# Nanobody edits against a SnoaL-like protein from Bacillales

Target, a SnoaL-like protein from Bacillales (possibly one domain of it): MNNNQELLIWMNKMAVIETVSKFAYYADSREWESLQQLFTEEVTVDYTSLAGGEPITIPASMLMDNWKQSLTPLKATQHLISNHIVDFENEDRAVCRAYFQAQHDFPNSFGGSQWTLGGKYLFRFVKEHDQWKITELVMTAVWASGNQNIMNLASQHN

Starting nanobody, numbered sequentially rather than by an antibody scheme: QVQLVESGGGLVQAGGSLRLSCAASGSLVGILAEGWYRQAPGKERELVAAISYNGRTNYADSVKGRFTISRDNAKNTVYLQMNSLKPEDTAVYYCNFEKVTLSLESMEFDDYWGKGTPVTVSS

Predicted structure:
């Protein structure tokens, strides 16, 4: 592998990692249009470790509408993603594994205002027009702390 | 959260046609599929026709070629056109919407049902 090939691998690895950072930042900033652009037209979501059942494949626009409805009532969210491991399957496909801590804040009169979920993400990417786009998101829940009921309270506050 | 109101049922002679409508209201974010089910007296509820978010349709063998499901997204309404009706089609017809609710760390599936609209096909 020569120096130019090593540089291209490093540049692609950093682009994948930055896309994962943008995913969290845009979601927490409620930048739905920018977030949608990080995804392929259809995307597979696999939350089966927590929800059971099977993964679903839906339009990215439907995913954005769903996340917008679910997250907007919360006062704040913060997804911190770390420990990135990027593997390239070929020149046009990549996988990034990472840890996350997702913090949620919803002041209410019934209990604590915060709920935190800790876990792992696996992102699958395809390269489209020189951009790494997320085509699959797998979430594995590992631990939780705080008042999970704020998610139900926020959904009712709509 | 999702309310479904069926209409268009009634009494019809064999060979006739009916068009069922299902008007949806409420929170319609995350609808994966819409469908029609039917239940005859003494029988289990069975799928008649379904249409997914991408427009793909699925029909029970007993109604293929006679029934057509369609959707009007502007009106949030799903239709079942029933042609060449037979006495065996007599049942209460129910509208169903399948919904997914997602956050970044949660996924929940729900089914919503209308109250049903009776269809009687006389010989």
């Amino acid at each position: 592998m020569n120096n130019n090939q090593e540089l291209l691998i490093w540049m692609n690895k950093m682009a994948v990692i930055e896309t994962v950072s943008k995913f969290a930042y845009y979601a927490d900033s409620r930048e739905w249009e920018s977030l949608q652009q990080l995804f392929t037209e259809e995307v597979t979501v696999d939350y089966t470790s927590l929800a059971g059942g099977e993964p679903i494949t839906i339009p990215a626009s439907m995913l954005m509408d769903n996340w917008k409805q679910s997250l907007t009532p919360l006062k704040a969210t913060q997804h911190l993603i770390s420990n990135h491991i990027v593997d390239f399957e070929n020149e046009d496909r990549a996988v990034c594994r990472a840890y996350f801590q997702a913090q949620h804040d919803f002041p209410n009169s019934f209990g604590g205002s915060q709920w935190t979920l800790g876990g792992k993400y696996l992102f699958r990417f395809v390269k489209e027009h020189d951009q790494w786009k997320i085509t699959e998101l797998v979430m594995t829940a590992v631990w939780a702390s705080g008042n999970q009921n704020i998610m139900n309270l926020a959904s009712q506050h709509n | 959260q999702v309310q479904l109101v069926e209409s268009g049922g009634g009494l019809v002679q064999a060979g006739g046609s009916l068009r069922l409508s299902c008007a949806a209201s409420g929170s319609l974010v995350g609808i994966l599929a819409e469908g029609w089910y039917r239940q005859a007296p003494g029988k289990e509820r069975e799928l008649v026709a379904a249409i997914s978010y991408n427009g793909r349709t699925n029909y029970a063998d007993s109604v293929k070629g006679r029934f057509t499901i369609s959707r009007d997204n502007a009106k949030n309404t799903v239709y079942l056109q029933m042609n060449s009706l037979k006495p065996e089609d007599t049942a209460v017809y129910y509208c169903n919407f399948e919904k997914v609710t997602l956050s970044l760390e949660s996924m929940e599936f729900d089914d919503y049902w209308g109250k049903g609209t009776p269809v009687t096909v006389s010989s």

All structures and outcomes here were computed, and none was tested by experiment.

## V29I, A33R, T101L and S106G

The starting design served as the first reference. In the binder's CDR1, Val29 rested against the target's Asp65, Asn66 and Gln69, while Ala33 had no lasting contact. In CDR3, Thr101 grazed the target's Asn66 and Ser70, and Ser106 grazed Tyr47.

The mutant underperformed in silico. Ile29 kept the valine's partners and the other new side chains added nothing, while the binder's Val100 lost its backbone hydrogen bond to the target's Asn66. CDR3 may have shifted, but no single edit could be blamed.

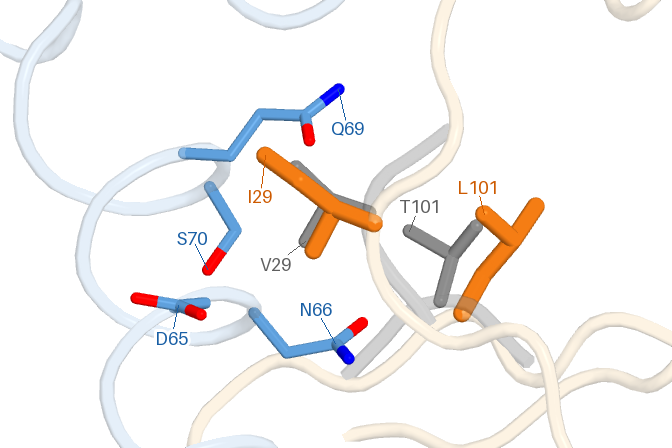
V29I and T101L beside the target's Asp65, Asn66, Gln69 and Ser70, with old side chains in gray, new ones in orange and target residues in blue. Only one of the repeated predictions is pictured each time, with dashes for its possible hydrogen bonds; the text follows the consensus of the predictions, so the two can differ.

## T101I

The binder's Thr101, in glancing contact with the target's Asn66 and Ser70, became isoleucine. The edit was predicted to be tolerated, with no real gain, and was not kept. Ile101 touched the same residues just as lightly, suggesting that the threonine hydroxyl contributed little.

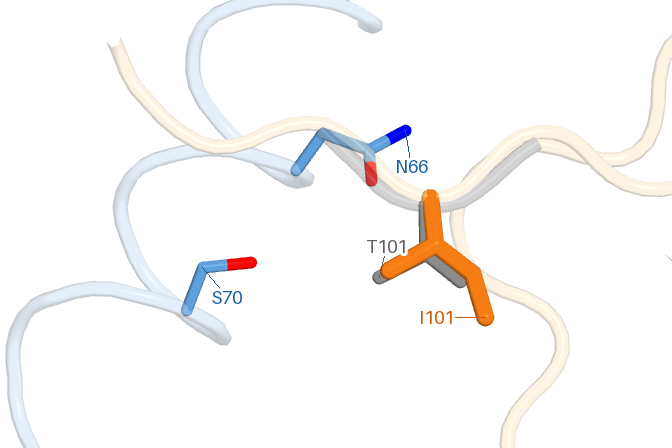
T101I near the target's Asn66 and Ser70.

## V29I, T101L, L102V and M107A

Two earlier edits were combined with the shortening of two CDR3 side chains. The binder's Leu102 had lain against the target's Tyr47 and Asn66, with backbone hydrogen bonds to Asn66 and Ser70, and Met107 had covered Tyr47, Ala51 and Ile56.

This mutant came out far behind in the prediction and could not be placed reliably on the target. Removing nonpolar bulk from both sides of the loop tip was a plausible cause, though the edits were not separated.

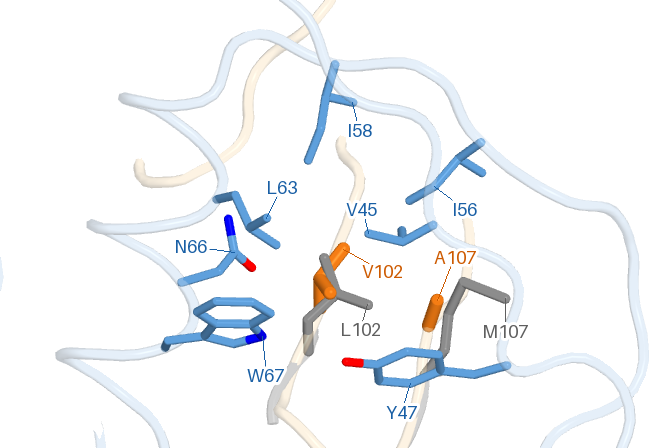
L102V and M107A among the target's Val45, Tyr47, Ile56, Ile58, Leu63, Asn66 and Trp67.

## L32F and S106E

Both old binder residues were marginal: Leu32 brushed the target's Ile58 and Met62, and Ser106 brushed Tyr47. The pair was predicted to be severely damaging, leaving no trustworthy model of the complex. A bulky ring or a new charge may have been hard to accommodate, but the old contacts did not explain the loss.

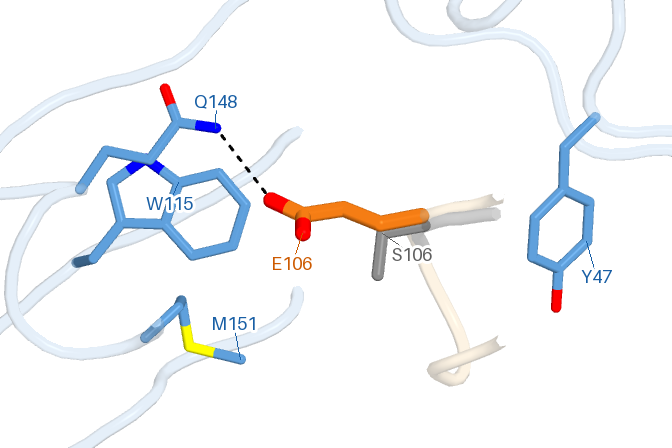
S106E with the target's Tyr47, Trp115, Gln148 and Met151.

## S103F

The binder's Ser103, in CDR3, used only its backbone, hydrogen bonding to the target's Tyr47 and Trp67. With phenylalanine there, the mutant outperformed the reference in silico and replaced it.

The backbone bonds survived, and the ring settled against the target's Ser70, Leu71, Leu74 and Met151. It probably buried a largely hydrophobic surface that serine had left unused. Next door, the binder's Leu104 gained a backbone hydrogen bond to the target's Tyr121, though it lost touch with Leu71.

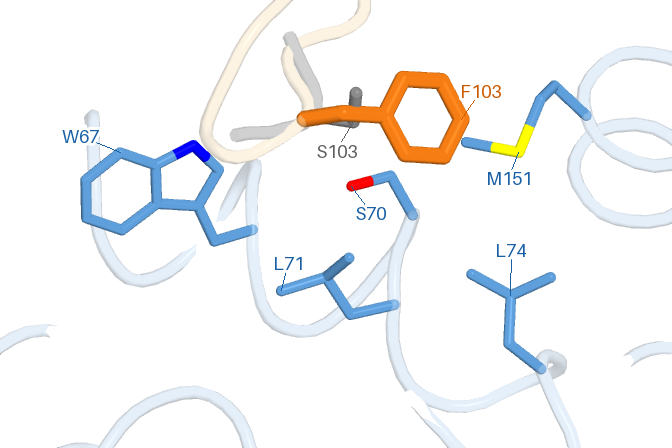
S103F beside the target's Trp67, Ser70, Leu71, Leu74 and Met151.

## Y53K and F103A

The binder's Tyr53, in CDR2, lay over the target's Ile58, Pro59 and Met62 and hydrogen bonded to the backbone of Thr57. It became lysine, while Phe103 was cut back to alanine, giving up the ring that had reached Leu71, Leu74 and Met151.

The mutant underperformed badly in silico, and its position on the target was uncertain. Losing aromatic cover at two separate patches was the likely reason, with each edit's share unknown.

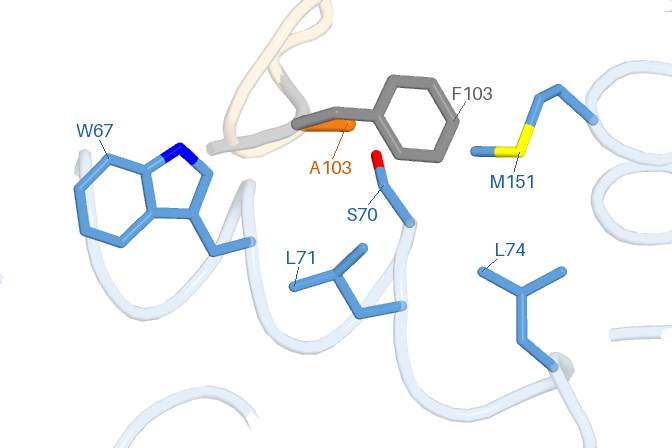
F103A with the target's Trp67, Ser70, Leu71, Leu74 and Met151.

## V29L, Y53H, L102V and L104N

The binder's Leu104 sat among the target's Phe23, Ala27, Trp67 and His79, and Leu102 met Tyr47, Ile56 and Asn66. Val29 touched the target's Asp65 and Gln69, and Tyr53 covered the patch around Pro59.

Together the edits were predicted to be highly damaging, and no dependable binding geometry emerged. A polar amide in mostly nonpolar surroundings may have been costly, as may the smaller side chains at 53 and 102.

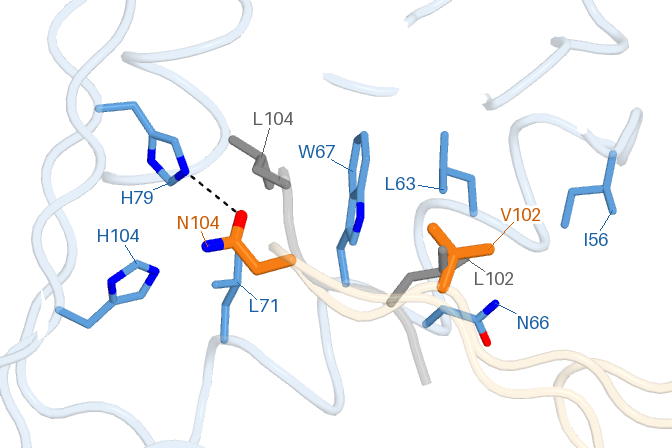
L104N and L102V near the target's Ile56, Leu63, Asn66, Trp67, Leu71, His79 and His104.

## V29L, G30S, Y53S and F103W

The binder's Gly30, which skimmed the target's Met62 and Asn66, was edited along with Val29 (against Asp65 and Gln69) and the aromatics Tyr53 (over Pro59) and Phe103 (against Leu71 and Leu74). The mutant fell far behind the reference in the prediction.

Ser30 gained a hydrogen bond to the target's Asn66, but Leu29 and Ser53 made only faint contact. Trp103 lost the target's Leu71 and Leu74 and the backbone bond to Tyr47. The new polar contact apparently could not offset these losses.

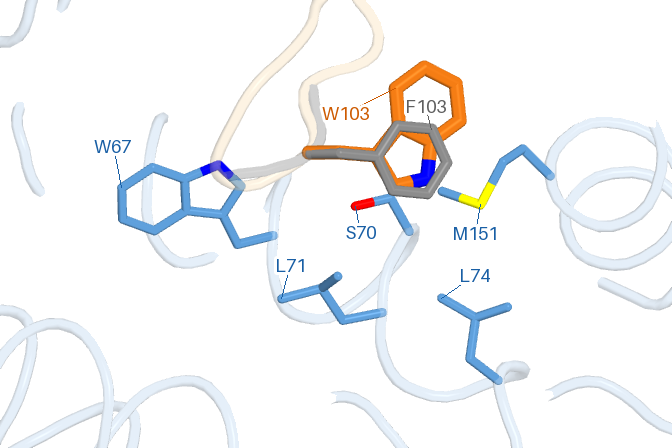
F103W beside the target's Trp67, Ser70, Leu71, Leu74 and Met151.

## S106N

The binder's Ser106 lightly touched the target's Tyr47 and Leu50. With asparagine there, the mutant came out level in the prediction, and the reference stood. Asn106 pressed more firmly against the target's Leu50, but the binder's Phe103 and Glu105 gave up some packing, so gains and losses may have cancelled.

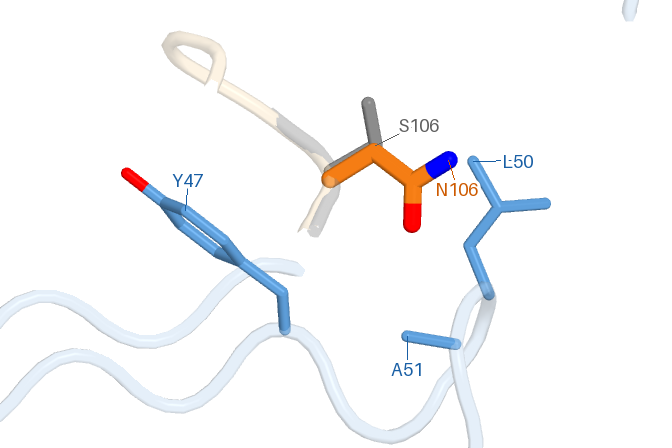
S106N near the target's Tyr47, Leu50 and Ala51.

## V100L

The binder's Val100 leaned on the target's Ile56 and made a backbone hydrogen bond to Asn66. Lengthening it to leucine was predicted to be damaging.

The backbone bond remained, but the binder's Leu100 and Leu102 both lost the target's Ile56, which the binder's Leu32 now contacted. The compact valine seemed to fit this strand residue better than a longer side chain did.

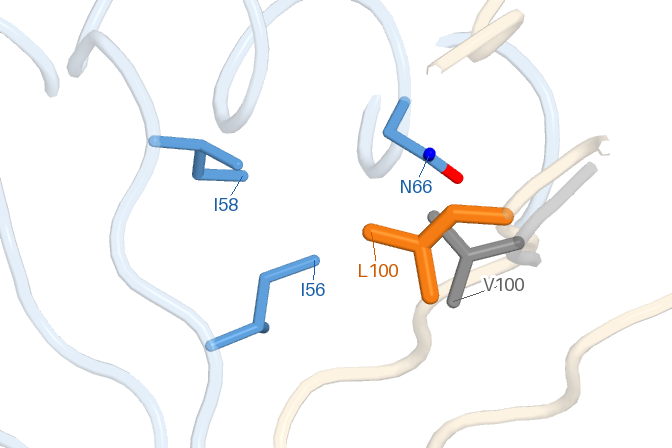
V100L with the target's Ile56, Ile58 and Asn66.

## L102I

The binder's Leu102, in contact with the target's Tyr47, Ile56 and Asn66, was swapped for its isomer. The mutant came out behind in the prediction.

Ile102 kept the backbone bonds to the target's Asn66 and Ser70 but left Tyr47 and Ile56 for the helix residues Leu63 and Trp67. The binder's Phe103 lost the target's Leu71, and Met107 lost Ala51. Branching nearer the backbone may have suited the loop poorly, given the neighbors it then had.

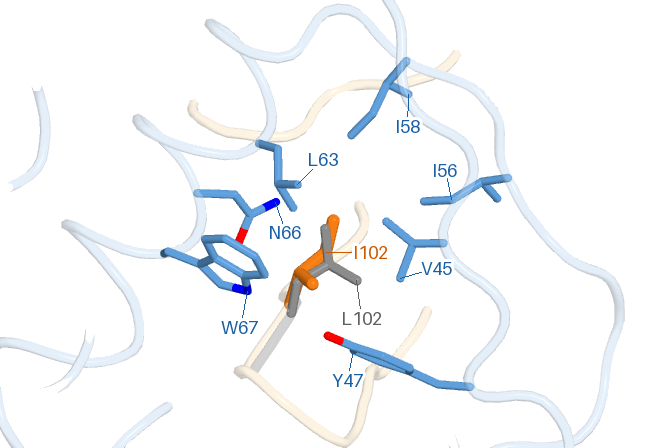
L102I among the target's Val45, Tyr47, Ile56, Ile58, Leu63, Asn66 and Trp67.

## L104V and E108M

The binder's Leu104 contacted the target's Phe23, Ala27, Trp67 and His79, with backbone bonds to Tyr47 and Tyr121, whereas Glu108 only grazed Asn152. The mutant underperformed by a wide margin in silico.

Val104 gained the target's Leu71 but lost Ala27 and the bond to Tyr121, and Met108 found no stable partner. Valine's branching may have constrained the loop tip, although the loss of the glutamate could also have mattered.

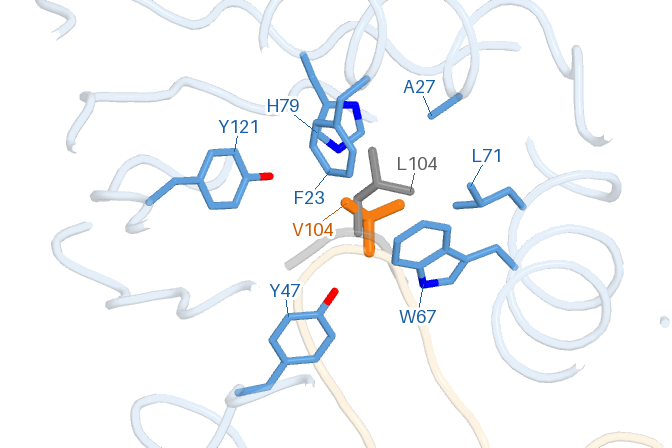
L104V with the target's Phe23, Ala27, Tyr47, Trp67, Leu71, His79 and Tyr121.

## L102V

The binder's Leu102, against the target's Tyr47, Ile56 and Asn66, was now shortened with no accompanying edit. This was predicted to be very damaging.

Like isoleucine, Val102 turned to the target's Leu63 and Trp67, but it also lost the backbone bond to Ser70. The binder's Phe103 slipped off the target's Leu71 and Met151. Valine was probably too small to hold the loop in place, which may help explain the earlier mutants that carried it.

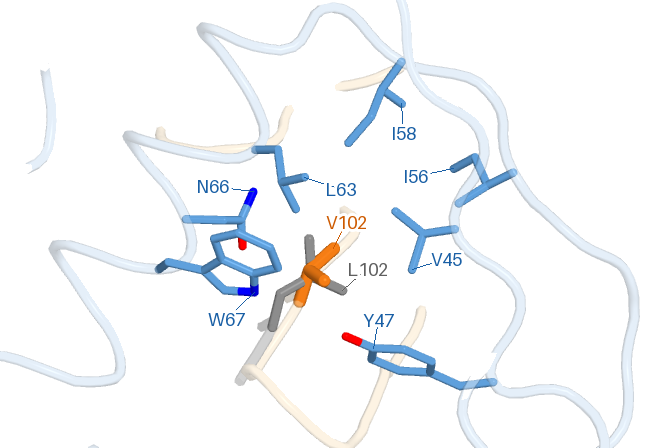
L102V among the target's Val45, Tyr47, Ile56, Ile58, Leu63, Asn66 and Trp67.

## Y53W, T101R, L102I and L104G

The binder's Tyr53 covered the target's Ile58, Pro59 and Met62, and Thr101 hardly met Asn66 and Ser70. Leu102 lay against the target's Tyr47, Ile56 and Asn66, and Leu104 reached Phe23, Ala27, Trp67 and His79. The mutant came out ahead in the prediction and became the reference.

Trp53 extended its cover to the target's Glu42, and Arg101 hydrogen bonded to Ser155. Ile102 now held the target's Tyr47 along with Leu63, Asn66 and Trp67. Gly104 retained only a backbone bond to Tyr47, but the binder's Glu105 gained a hydrogen bond to the target's Tyr121 and packing against Met139. Glycine may have freed the loop to seat isoleucine differently, though the gain could be credited only to the whole set.

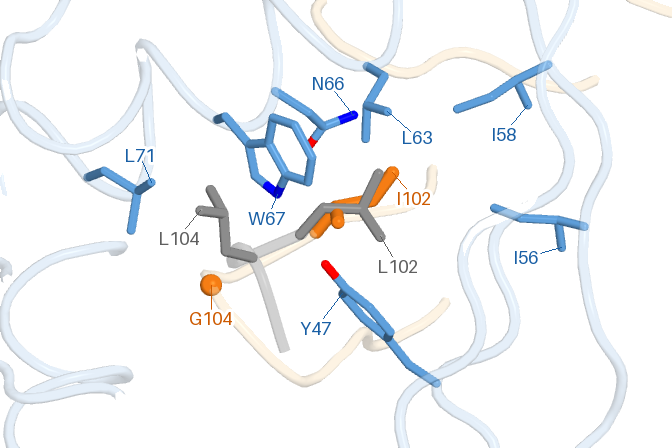
L102I and L104G near the target's Tyr47, Ile56, Ile58, Leu63, Asn66, Trp67 and Leu71.

## S106N and D110Y

By now the binder's Ser106 rested on the target's Leu50, while Asp110 had no persistent contact. The pair was predicted to be advantageous, and both edits were carried into a new reference.

Asn106 stayed on the target's Leu50, and Tyr110 made no lasting contact either. The difference appeared at the binder's Arg101, which added hydrogen bonds to the target's Asn152 and the backbone of Met151. Removing a nearby negative charge might have released the arginine, but S106N had been tried alone only in an older background, so the cause remained open.

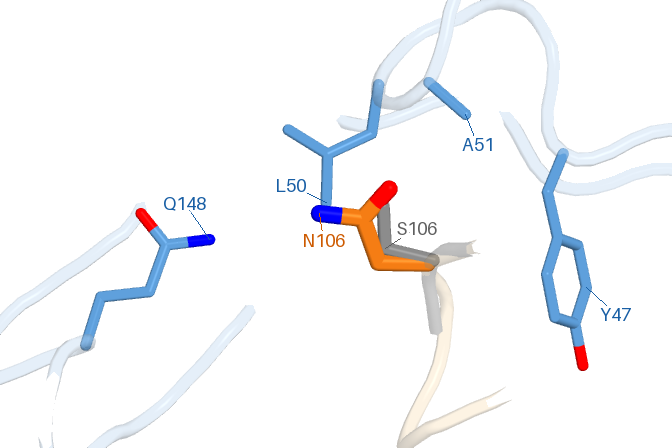
S106N beside the target's Tyr47, Leu50, Ala51 and Gln148.

## I31Y and R101N

The binder's Ile31 just reached the target's Met62, and Arg101 hydrogen bonded to Met151, Asn152 and Ser155. The mutant trailed far behind in the prediction.

Tyr31 remained marginal, and Asn101 only skimmed the target's Asn66, probably being too short to reach the helix that arginine had engaged. CDR1 also loosened: the binder's Ser27 lost its bond to the target's Gln69, and Val29 lost Asp65 and Asn66. Either edit could have contributed.

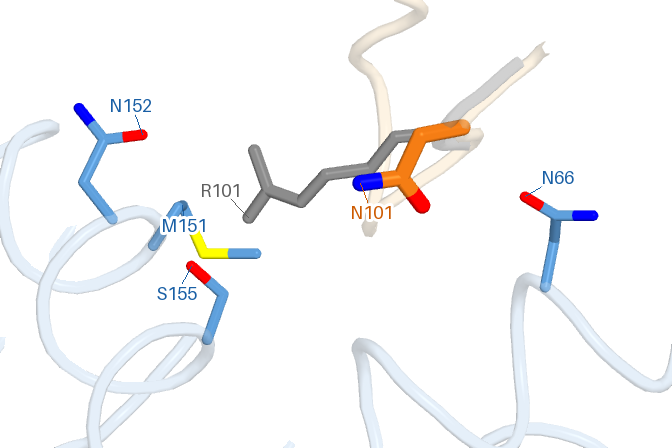
R101N with the target's Asn66, Met151, Asn152 and Ser155.

## I102L

The binder's Ile102, nestled among the target's Tyr47, Leu63, Asn66 and Trp67, was returned to the original leucine. The mutant underperformed heavily in silico.

Leu102 lost the target's Leu63 and Trp67, and the binder's Arg101, Glu105 and Met107 each gave up a contact. Leucine had been preferred in the earlier loop, so the best isomer evidently depended on the other edits, perhaps on the room left by Gly104.

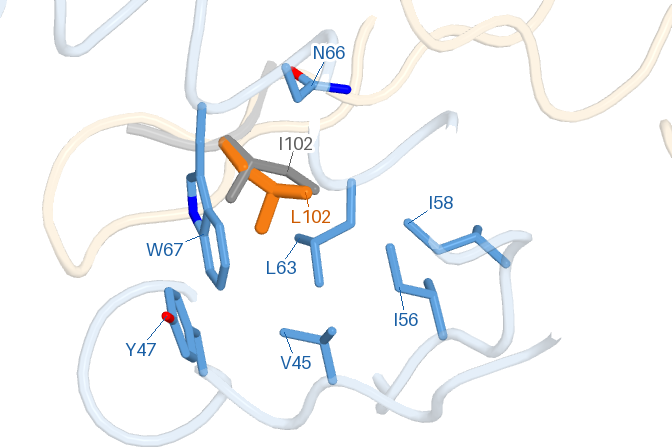
I102L among the target's Val45, Tyr47, Ile56, Ile58, Leu63, Asn66 and Trp67.

## S27R

The binder's Ser27, in CDR1, hydrogen bonded to the target's Gln69. Arginine was predicted to be tolerated without improving matters, and the reference was retained. Arg27 traded the bond for fleeting contact with the target's Gln69, Ser155 and Asn158, suggesting that the bond mattered little.

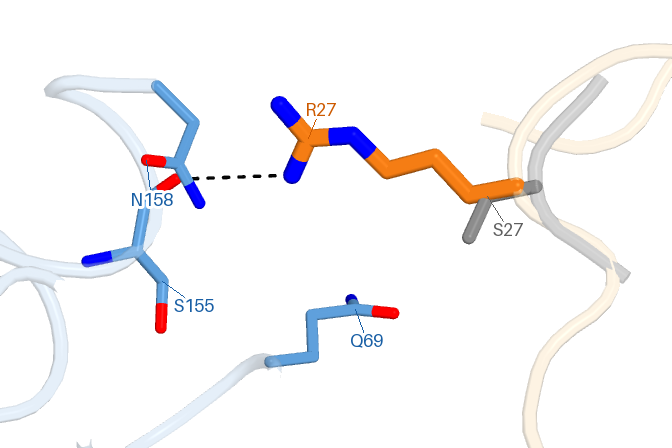
S27R near the target's Gln69, Ser155 and Asn158.

## The final design

The best design carried Y53W, T101R, L102I, S103F, L104G, S106N and D110Y. It far outperformed the start in silico, and its interface was modelled with confidence.

Final sequence: QVQLVESGGGLVQAGGSLRLSCAASGSLVGILAEGWYRQAPGKERELVAAISWNGRTNYADSVKGRFTISRDNAKNTVYLQMNSLKPEDTAVYYCNFEKVRIFGENMEFYDYWGKGTPVTVSS

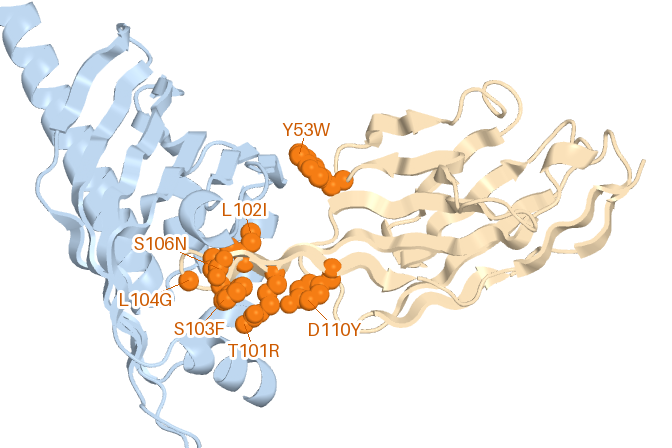
The whole final complex, with the target in pale blue, the binder in pale orange and the side chains that differ from the start as orange spheres.

## What the predictions favored

CDR3 carried most of the modelled interface, with backbone hydrogen bonds to the target's Asn66 and Ser70. The predictions favored a compact valine at binder position 100 against the target's Ile56, and isoleucine or leucine at 102, with isoleucine preferred in the final loop, where it met Tyr47, Leu63 and Trp67. Phenylalanine at 103 was the only isolated gain, although it ultimately packed against the target's Met151 alone.

The best combination also had a long hydrogen bond donor, Arg101, reaching the target's Asn152 and Ser155, a flexible Gly104, and a large CDR2 aromatic, Trp53, over the target's Ile58, Pro59 and Met62. None of these was tested singly. The binder's Glu105, bonded to the target's His79 and Tyr121, and the nonpolar Met107 and Phe109, against Ile56, were present in every reference.

The predictions argued against leucine at binder position 100 and valine at 102. With less certainty, they disfavored a small or charged residue at 53, alanine or tryptophan at 103, valine or asparagine at 104, and alanine at 107. Above all, they favored judging CDR3 edits in combination, since the preference at 102 reversed once the surrounding design had changed.